Designing a minibinder against the toxin HicA

The target is HicA, a toxin from bacteria of the Patescibacteria group, and the sequence used here may cover just one domain of it. The binding site lies mostly on its beta strands, with contributions from nearby loops and a helix.

Target sequence: MTKFPSLKPREVEKILLQNGFSLKRQSGSHRIFYNSELNAVVVLPVHSREIPTGTLRSIVKQSRLSDDKFLKKR

The binder is an 89-residue miniprotein that meets this site with its third and fourth helices.

Starting binder sequence: GELEKELYREMYRQVVERHLDTVGEYDPKAKKKIEAAMKAGDPKRASDILVDAMADGIIKGNEEMKRAYIELFKFMDEFEAKMRRILAQ

Structure prediction before any mutation:
């Protein structure tokens, strides 16, 4: 099982924007990103200081990006 | 202006009407709150509650909520494209 570092929502957003995602919608509790080439939707919570491990694994799966995109902070 | 506000209200109303049953099966409590907001004449609030329920489902791995959300944002993009054409006249 891949161990991801602890990431904040803003850090995940940076990774998504660097990898072909754009912000499509924002609710009061989430930001929704879309990558048309991957046909991938990512729901990113905006209220957490750090994203829980299970939530981060779900985000990585939603993104259809390689795990290595999320293994190092930028 | 006033036309743009009315068009957004209509968009939110249609979003809610299109997805209420699907979201209601996933989250019956959210459905009740959405229906109350619609009765109160507040489709924007109803839409916000609907979207938050869909987002919760997506985080939890619910594929039906993911499909519903993709359909929702594609509908909104199409509606907004029509709005831009109307407002440019």
């Amino acid at each position: 099982m891949t161990k991801f570092p602890s990431l904040k929502p803003r850090e995940v957003e940076k990774i998504l924007l660097q990898n072909g995602f754009s912000l499509k919608r924002q609710s009061g509790s989430h930001r929704i990103f879309y990558n048309s080439e991957l046909n991938a939707v990512v729901v990113l919570p905006v209220h957490s200081r750090e994203i829980p491990t299970g939530t981060l694994r779900s985000i990585v799966k939603q993104s259809r990006l390689s795990d290595d995109k999320f293994l190092k902070k930028r | 202006g006033e036309l743009e506000k009315e068009l957004y209200r209509e968009m939110y109303r249609q979003v809610v009407e299109r997805h209420l049953d699907t979201v209601g099966e996933y989250d019956p409590k959210a459905k009740k709150k959405i229906e109350a907001a619609m009765k109160a004449g507040d489709p924007k609030r109803a839409s916000d509650i609907l979207v938050d329920a869909m987002a919760d489902g997506i985080i939890k791995g619910n594929e039906e909520m993911k499909r519903a959300y993709i359909e929702l944002f594609k509908f909104m993009d199409e509606f907004e494209a029509k709005m831009r054409r109307i407002l440019a006249q």

All structures and outcomes here are computed rather than measured, with effects on binding judged from the interfaces of predicted complexes. Each mutant carries one replacement in the binder and is compared with the baseline, meaning the best design so far.

1. Lysine 74, on the binder's fourth helix, only grazes the target's Asn39. What comes of changing lysine 74 to arginine? The mutant ranks about level with the baseline, so lysine stays. Arg74 brushes the target's Tyr34 and Asn39, and trading one long, positive side chain for another at the rim probably changes little.

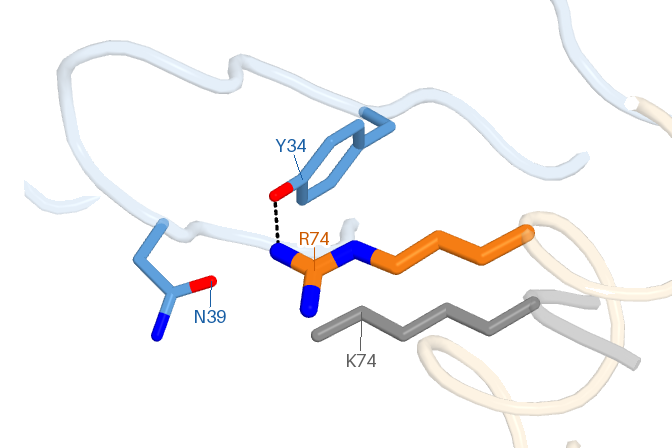
Lysine 74 to arginine near the target's Tyr34 and Asn39, with the old side chain in gray, the new one in orange and target residues in blue. In every panel, a dashed line is a polar contact in that particular model; a bond that most other predictions lack is treated as absent in the text.

2. Isoleucine 58, on the third helix, rests against the target's Val43 and Gln62. How does the binder respond to changing isoleucine 58 to alanine? It is predicted to bind more weakly, and the baseline stands. The mutant cannot be placed reliably on the target, so its contacts are unknown. A lone methyl group plausibly leaves empty space where isoleucine sits.

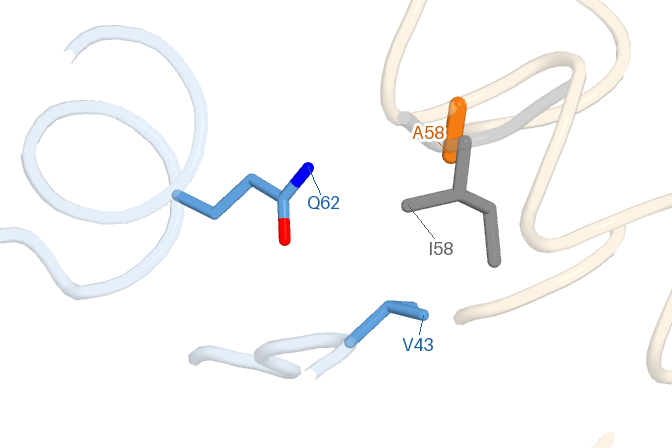
Isoleucine 58 to alanine, with the target's Val43 and Gln62.

3. What about changing isoleucine 58 to phenylalanine, opposite the same target residues, Val43 and Gln62? This mutant also ranks worse and is set aside. Again there is no trustworthy model of the complex to inspect. With both a smaller and a bulkier residue faring worse, the position seems to prefer the size and branched shape of isoleucine.

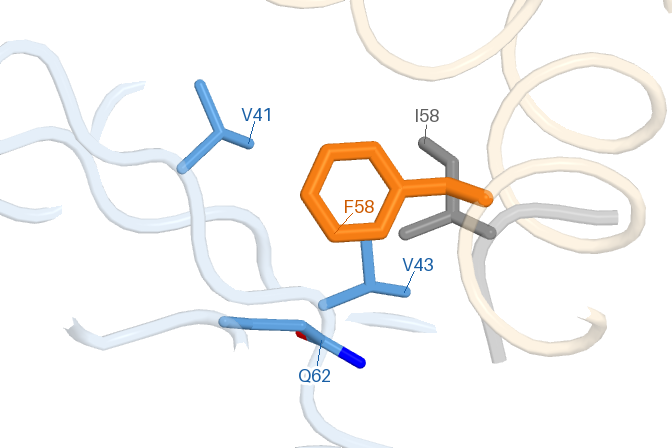
Isoleucine 58 to phenylalanine, with the target's Val41, Val43 and Gln62.

4. Does changing lysine 74 to valine matter, given the lysine's light touch on the target's Asn39? Predicted affinity is essentially unchanged, and the baseline remains. Val74 has no lasting contact with the target, although the binder's Lys66 now meets the target's Val41, and its Ile70 meets the target's Tyr34. These extra contacts bring no evident benefit.

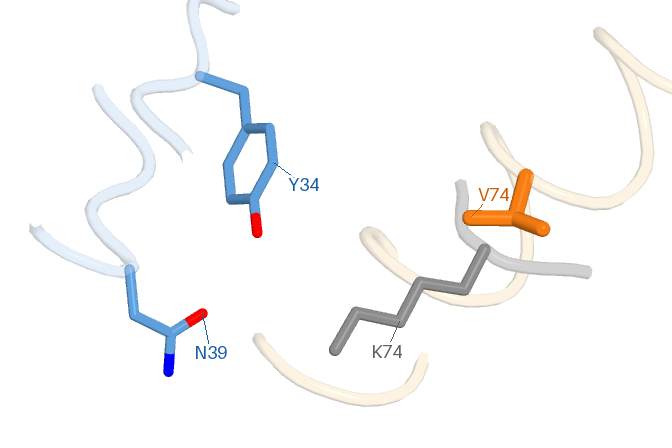
Lysine 74 to valine, with the target's Tyr34 and Asn39.

5. Tyrosine 69, on the fourth helix, lies against the target's hydrophobic strand residues Ile32 and Val41. What follows from changing tyrosine 69 to aspartate? The ranking hardly moves, and the replacement is not kept. Asp69 only skims those two residues, while the binder's Phe73 gains contact with the target's Arg25 and Ile32. That neighbor may make up for the missing ring.

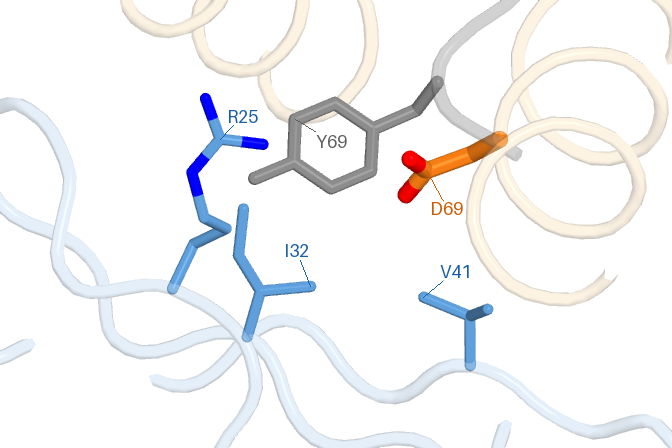
Tyrosine 69 to aspartate, with the target's Arg25, Ile32 and Val41.

6. Glutamate 80, farther along the fourth helix, has no consistent partner on the target. What does changing glutamate 80 to tryptophan do? The complex is predicted to be about as stable as before, so glutamate stays. Trp80 finds no regular partner either, though the binder's Phe73 picks up the target's Ile32. A large ring presumably offers little without a surface to lie against.

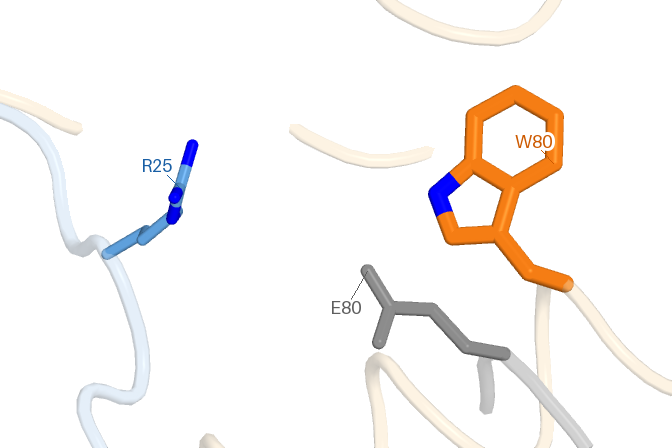
Glutamate 80 to tryptophan, with the target's Arg25.

7. Back at the glancing contact with the target's Asn39, how does changing lysine 74 to leucine fare? It ranks alongside the baseline and is not adopted. Like valine, Leu74 makes no sustained contact, and the binder's Lys66 and Ile70 settle against the target's Val41 and Tyr34, respectively. Position 74 appears to contribute little in this baseline.

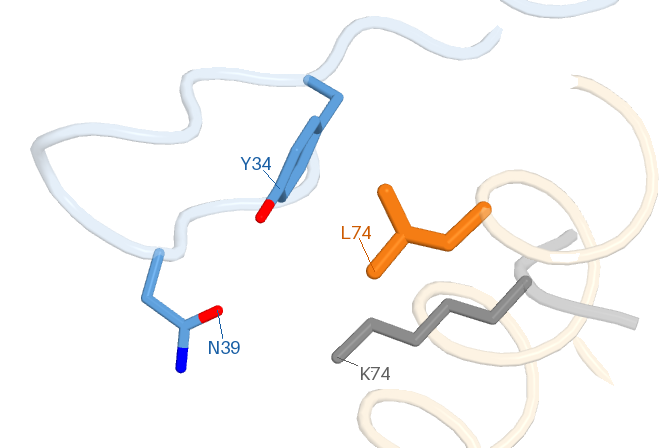
Lysine 74 to leucine, with the target's Tyr34 and Asn39.

8. Methionine 76, on the fourth helix, leans on the target's Arg25. What is the effect of changing methionine 76 to arginine? No real change in affinity is expected, and the baseline holds. Arg76 keeps no steady hold on the target, which is understandable for one positive side chain near another. The methionine contact seems to be worth little, since losing it costs so little.

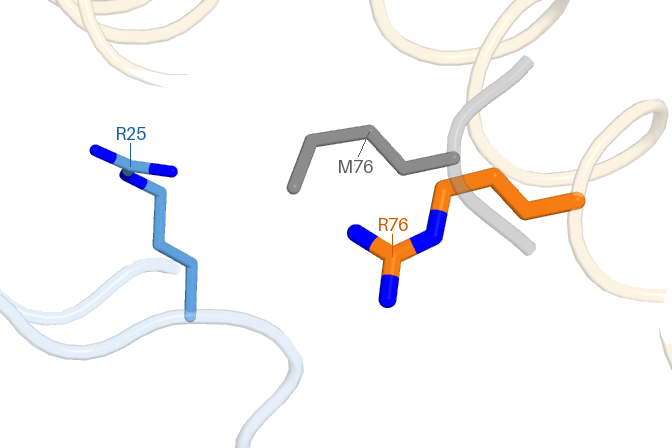
Methionine 76 to arginine, with the target's Arg25.

9. And what of changing methionine 76 to glutamate, at that same contact with the target's Arg25? This mutant is predicted to bind more tightly and becomes the baseline. Glu76 forms a salt bridge with Arg25 and lies against the target's Lys24. The binder's Ile58 and Ile70 also gain contacts with the target's Val41 and Tyr34, respectively. A negative charge likely suits the two adjacent basic residues as neither methionine nor arginine can.

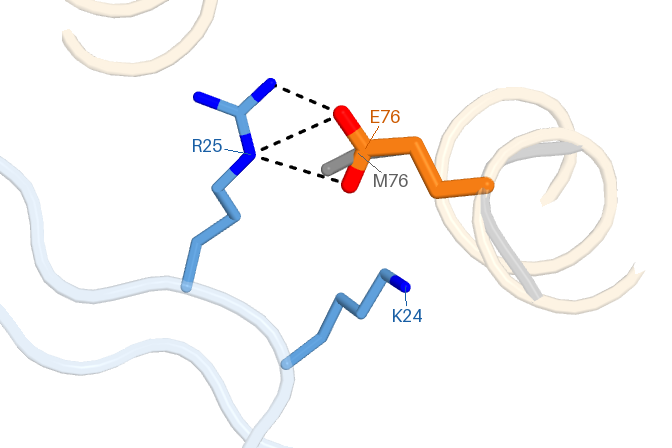
Methionine 76 to glutamate, with the old binder laid onto the new pose beside the target's Lys24 and Arg25.

10. In the new baseline, isoleucine 59 on the third helix sits against the target's Val43. Where does changing isoleucine 59 to phenylalanine lead? The replacement is expected to reduce affinity and is dropped. Phe59 reaches the target's His30, Pro45 and Thr55, and the binder's Phe73 gains the target's Ile32. However, neither position 59 nor the binder's Ala55 now rests on Val43, so the ring may gain its new partners at the cost of a snug fit there.

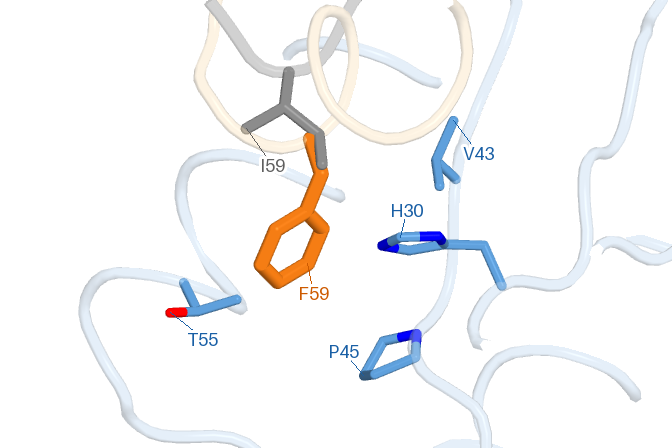
Isoleucine 59 to phenylalanine, with the target's His30, Val43, Pro45 and Thr55.

11. Aspartate 48, on the third helix, makes a salt bridge with the target's Arg25. What happens on changing aspartate 48 to methionine? The two designs rank about equally, and aspartate is retained. Met48 has no persistent target contact. The lost bridge may be dispensable because the binder's Glu76 already offers Arg25 a negative partner.

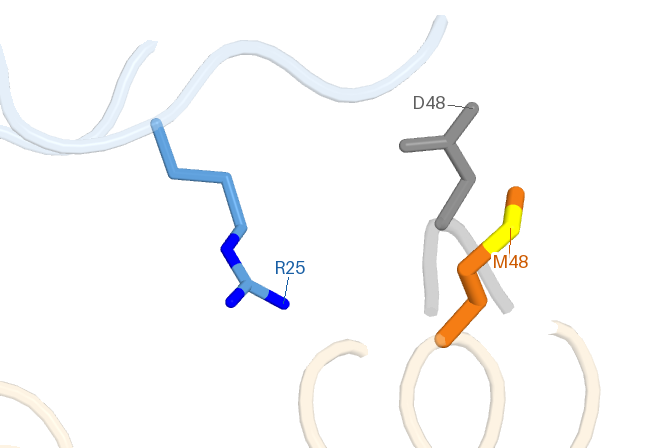
Aspartate 48 to methionine, with the target's Arg25.

12. Aspartate 77, on the fourth helix, forms a salt bridge with the target's Lys24. How does changing aspartate 77 to asparagine turn out? It is predicted to stabilize the complex and is carried forward with Glu76. Asn77 holds Lys24 through a hydrogen bond, while the binder's Tyr12 and Phe73 gain contacts with the target's Arg25 and Ser22, respectively. One possible reason is that a neutral amide keeps the polar link while easing the crowding of negative charge around the binder's Glu76 and Glu80.

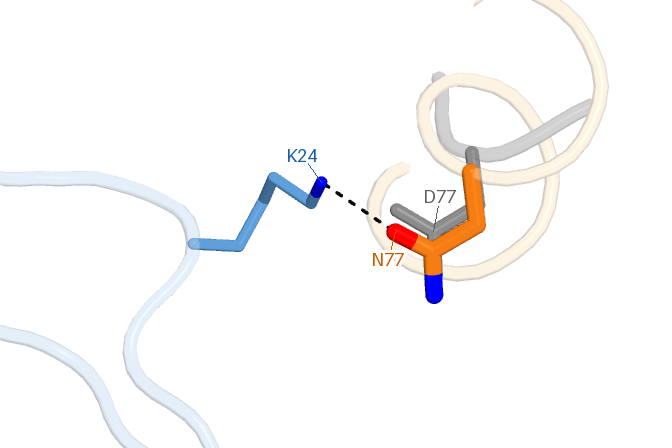
Aspartate 77 to asparagine, with the target's Lys24.

13. The binder's tyrosine 69 now touches the target's Arg25, Ile32 and Val41, and hydrogen bonds to the backbone of Ile32. What does changing tyrosine 69 to methionine bring? The mutant is expected to be a stronger binder and takes over as the baseline. Met69 still covers Ile32 and Val41. The binder's Phe73 gains the target's Arg25 and Ile32, and its Ile70 gains the target's Asn39. Meanwhile the binder's Tyr12 leaves Arg25, and its Ile58 and Lys66 leave Val41. Flexible methionine may make room for Phe73, as aspartate seems to, while preserving the hydrophobic contact that aspartate largely gives up.

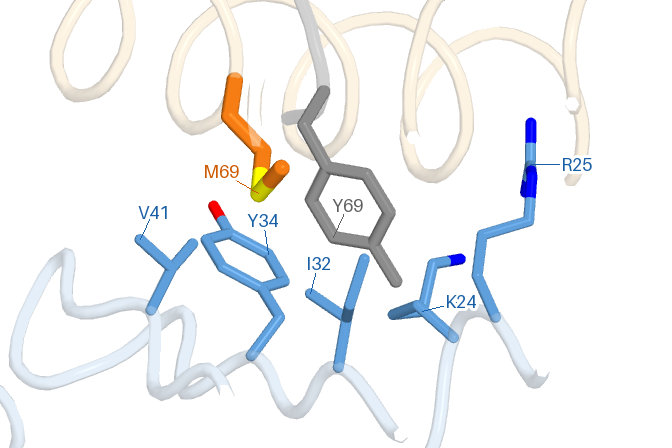
Tyrosine 69 to methionine, with the target's Lys24, Arg25, Ile32, Tyr34 and Val41.

14. Valine 51, on the third helix, nestles against the target's Arg25. What results from changing valine 51 to glutamine? The mutant ranks worse, so valine stays. Gln51 still touches Arg25, which gains a backbone hydrogen bond with the binder's Asp48 and a salt bridge with its Asp52. But the binder's Phe73 loses Arg25, and its Glu76 loses the bridges to both Arg25 and the target's Lys24. The longer, polar side chain appears to shift this network into a less favorable arrangement.

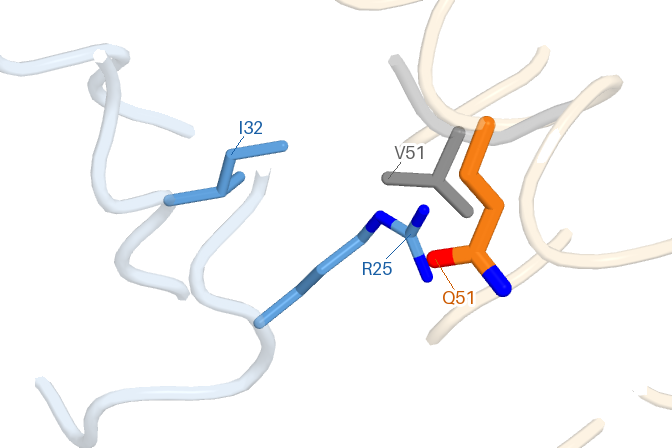
Valine 51 to glutamine, with the target's Arg25 and Ile32.

15. In the baseline, the binder's glutamate 76 forms salt bridges with the target's Lys24 and Arg25. What is the consequence of changing glutamate 76 to methionine, the starting residue? Binding is predicted to be weaker, and glutamate is kept. Met76 makes only faint contact with Arg25 and can form neither bridge, which supports the idea that negative charge is what matters here.

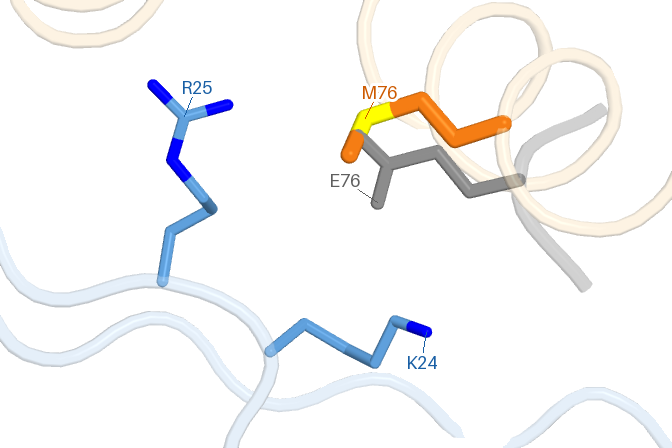
Glutamate 76 to methionine, with the target's Lys24 and Arg25.

16. Alanine 55, on the third helix, touches the target's Val43. How does the complex take to changing alanine 55 to methionine? Its predicted stability is much the same, and alanine remains. Met55 spreads across the target's Ser27, His30, Ile32 and Val43. There is apparently room for a longer side chain, but the cost of holding it still may offset the wider contact.

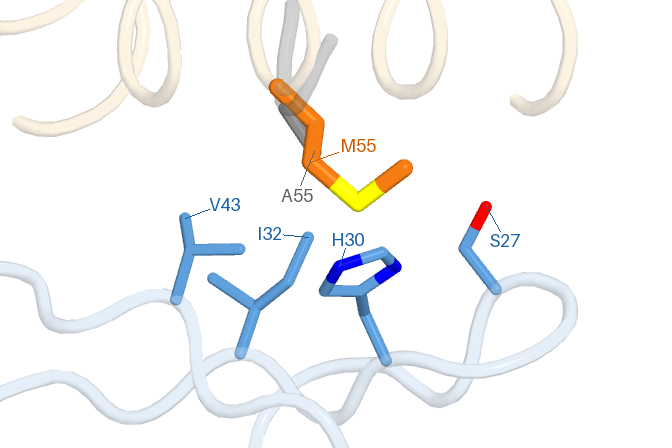
Alanine 55 to methionine, with the target's Ser27, His30, Ile32 and Val43.

17. Phenylalanine 73, on the fourth helix, lies among the target's Lys24, Arg25, Ile32, Tyr34 and Val41. What comes of changing phenylalanine 73 to aspartate? The replacement is predicted to destabilize the complex greatly and is discarded. Asp73 forms a salt bridge with Lys24 and touches Tyr34, but the ring's other contacts vanish, as does a bridge from the binder's Glu80 to Lys24. A new charge pair probably cannot make up for a ring that covers so much nonpolar surface.

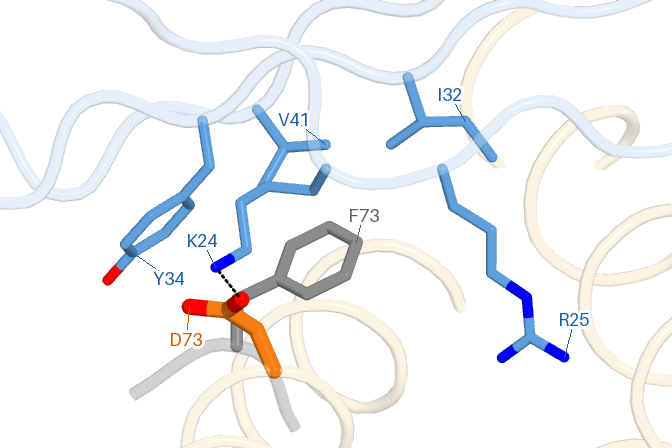
Phenylalanine 73 to aspartate, with the target's Lys24, Arg25, Ile32, Tyr34 and Val41.

18. The binder's lysine 74 now just brushes the target's Tyr34. How does changing lysine 74 to leucine fare in this baseline? This time it ranks worse, and lysine stays. Leu74 brushes Tyr34 just as lightly, and the binder's Asp52 gains a packing contact with the target's Ser27, so the contacts do not explain the decline. A replacement that is neutral in one design need not be neutral in a close relative.

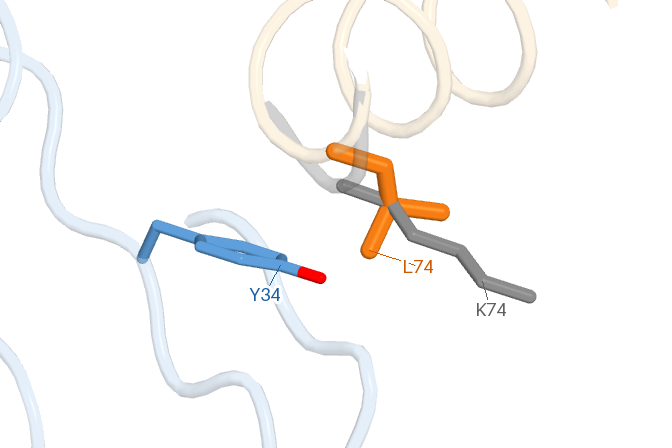
Lysine 74 to leucine, with the target's Tyr34.

19. With the binder's valine 51 resting on the target's Arg25, what follows from changing valine 51 to glutamate? The mutant is expected to be a far weaker binder, and the baseline is unchanged. Glu51 lies against Arg25 and forms a salt bridge with it, but the binder's Asp48 loses its own bridge to Arg25, and its Glu76 loses the one to the target's Lys24. As with glutamine, a longer polar residue seems to disturb existing pairings, and another negative charge among the binder's acids may add repulsion.

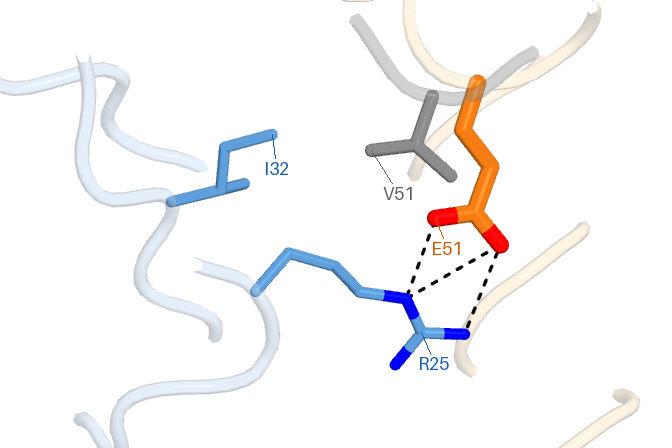
Valine 51 to glutamate, with the target's Arg25 and Ile32.

The best design overall is mutant 13, which combines methionine 76 to glutamate, aspartate 77 to asparagine and tyrosine 69 to methionine. It ranks far better than the starting design, and its interface is predicted with confidence.

Final binder sequence: GELEKELYREMYRQVVERHLDTVGEYDPKAKKKIEAAMKAGDPKRASDILVDAMADGIIKGNEEMKRAMIELFKFENEFEAKMRRILAQ

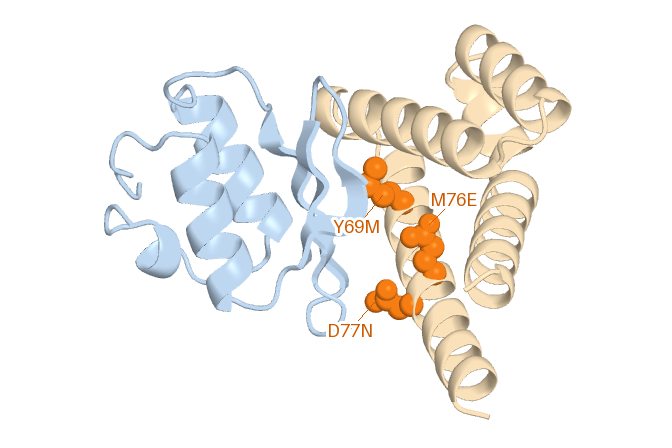
The whole final complex, with the target in pale blue, the binder in pale orange and the side chains that differ from the start as orange spheres.

Against HicA, the predictions favor a binder that covers the target's Ile32, Tyr34, Val41 and Val43 with well-fitted hydrophobic side chains. On the binder's fourth helix, Phe73 is central, and methionine is preferred to tyrosine or aspartate beside it at position 69. On the third helix, isoleucines at 58 and 59 suit the surface around the target's Val43. Facing the target's Lys24 and Arg25, the predictions favor a negative glutamate at binder position 76, a neutral, hydrogen-bonding asparagine at 77 and a compact, nonpolar valine at 51.

They disfavor phenylalanine at binder positions 58 and 59, alanine at 58, aspartate in place of Phe73 and longer polar residues at 51. The replacements tried at 48, 55, 74 and 80 bring no predicted gain. Around the target's basic residues, a new salt bridge appears to help only when it leaves the neighboring packing and charge pairs intact.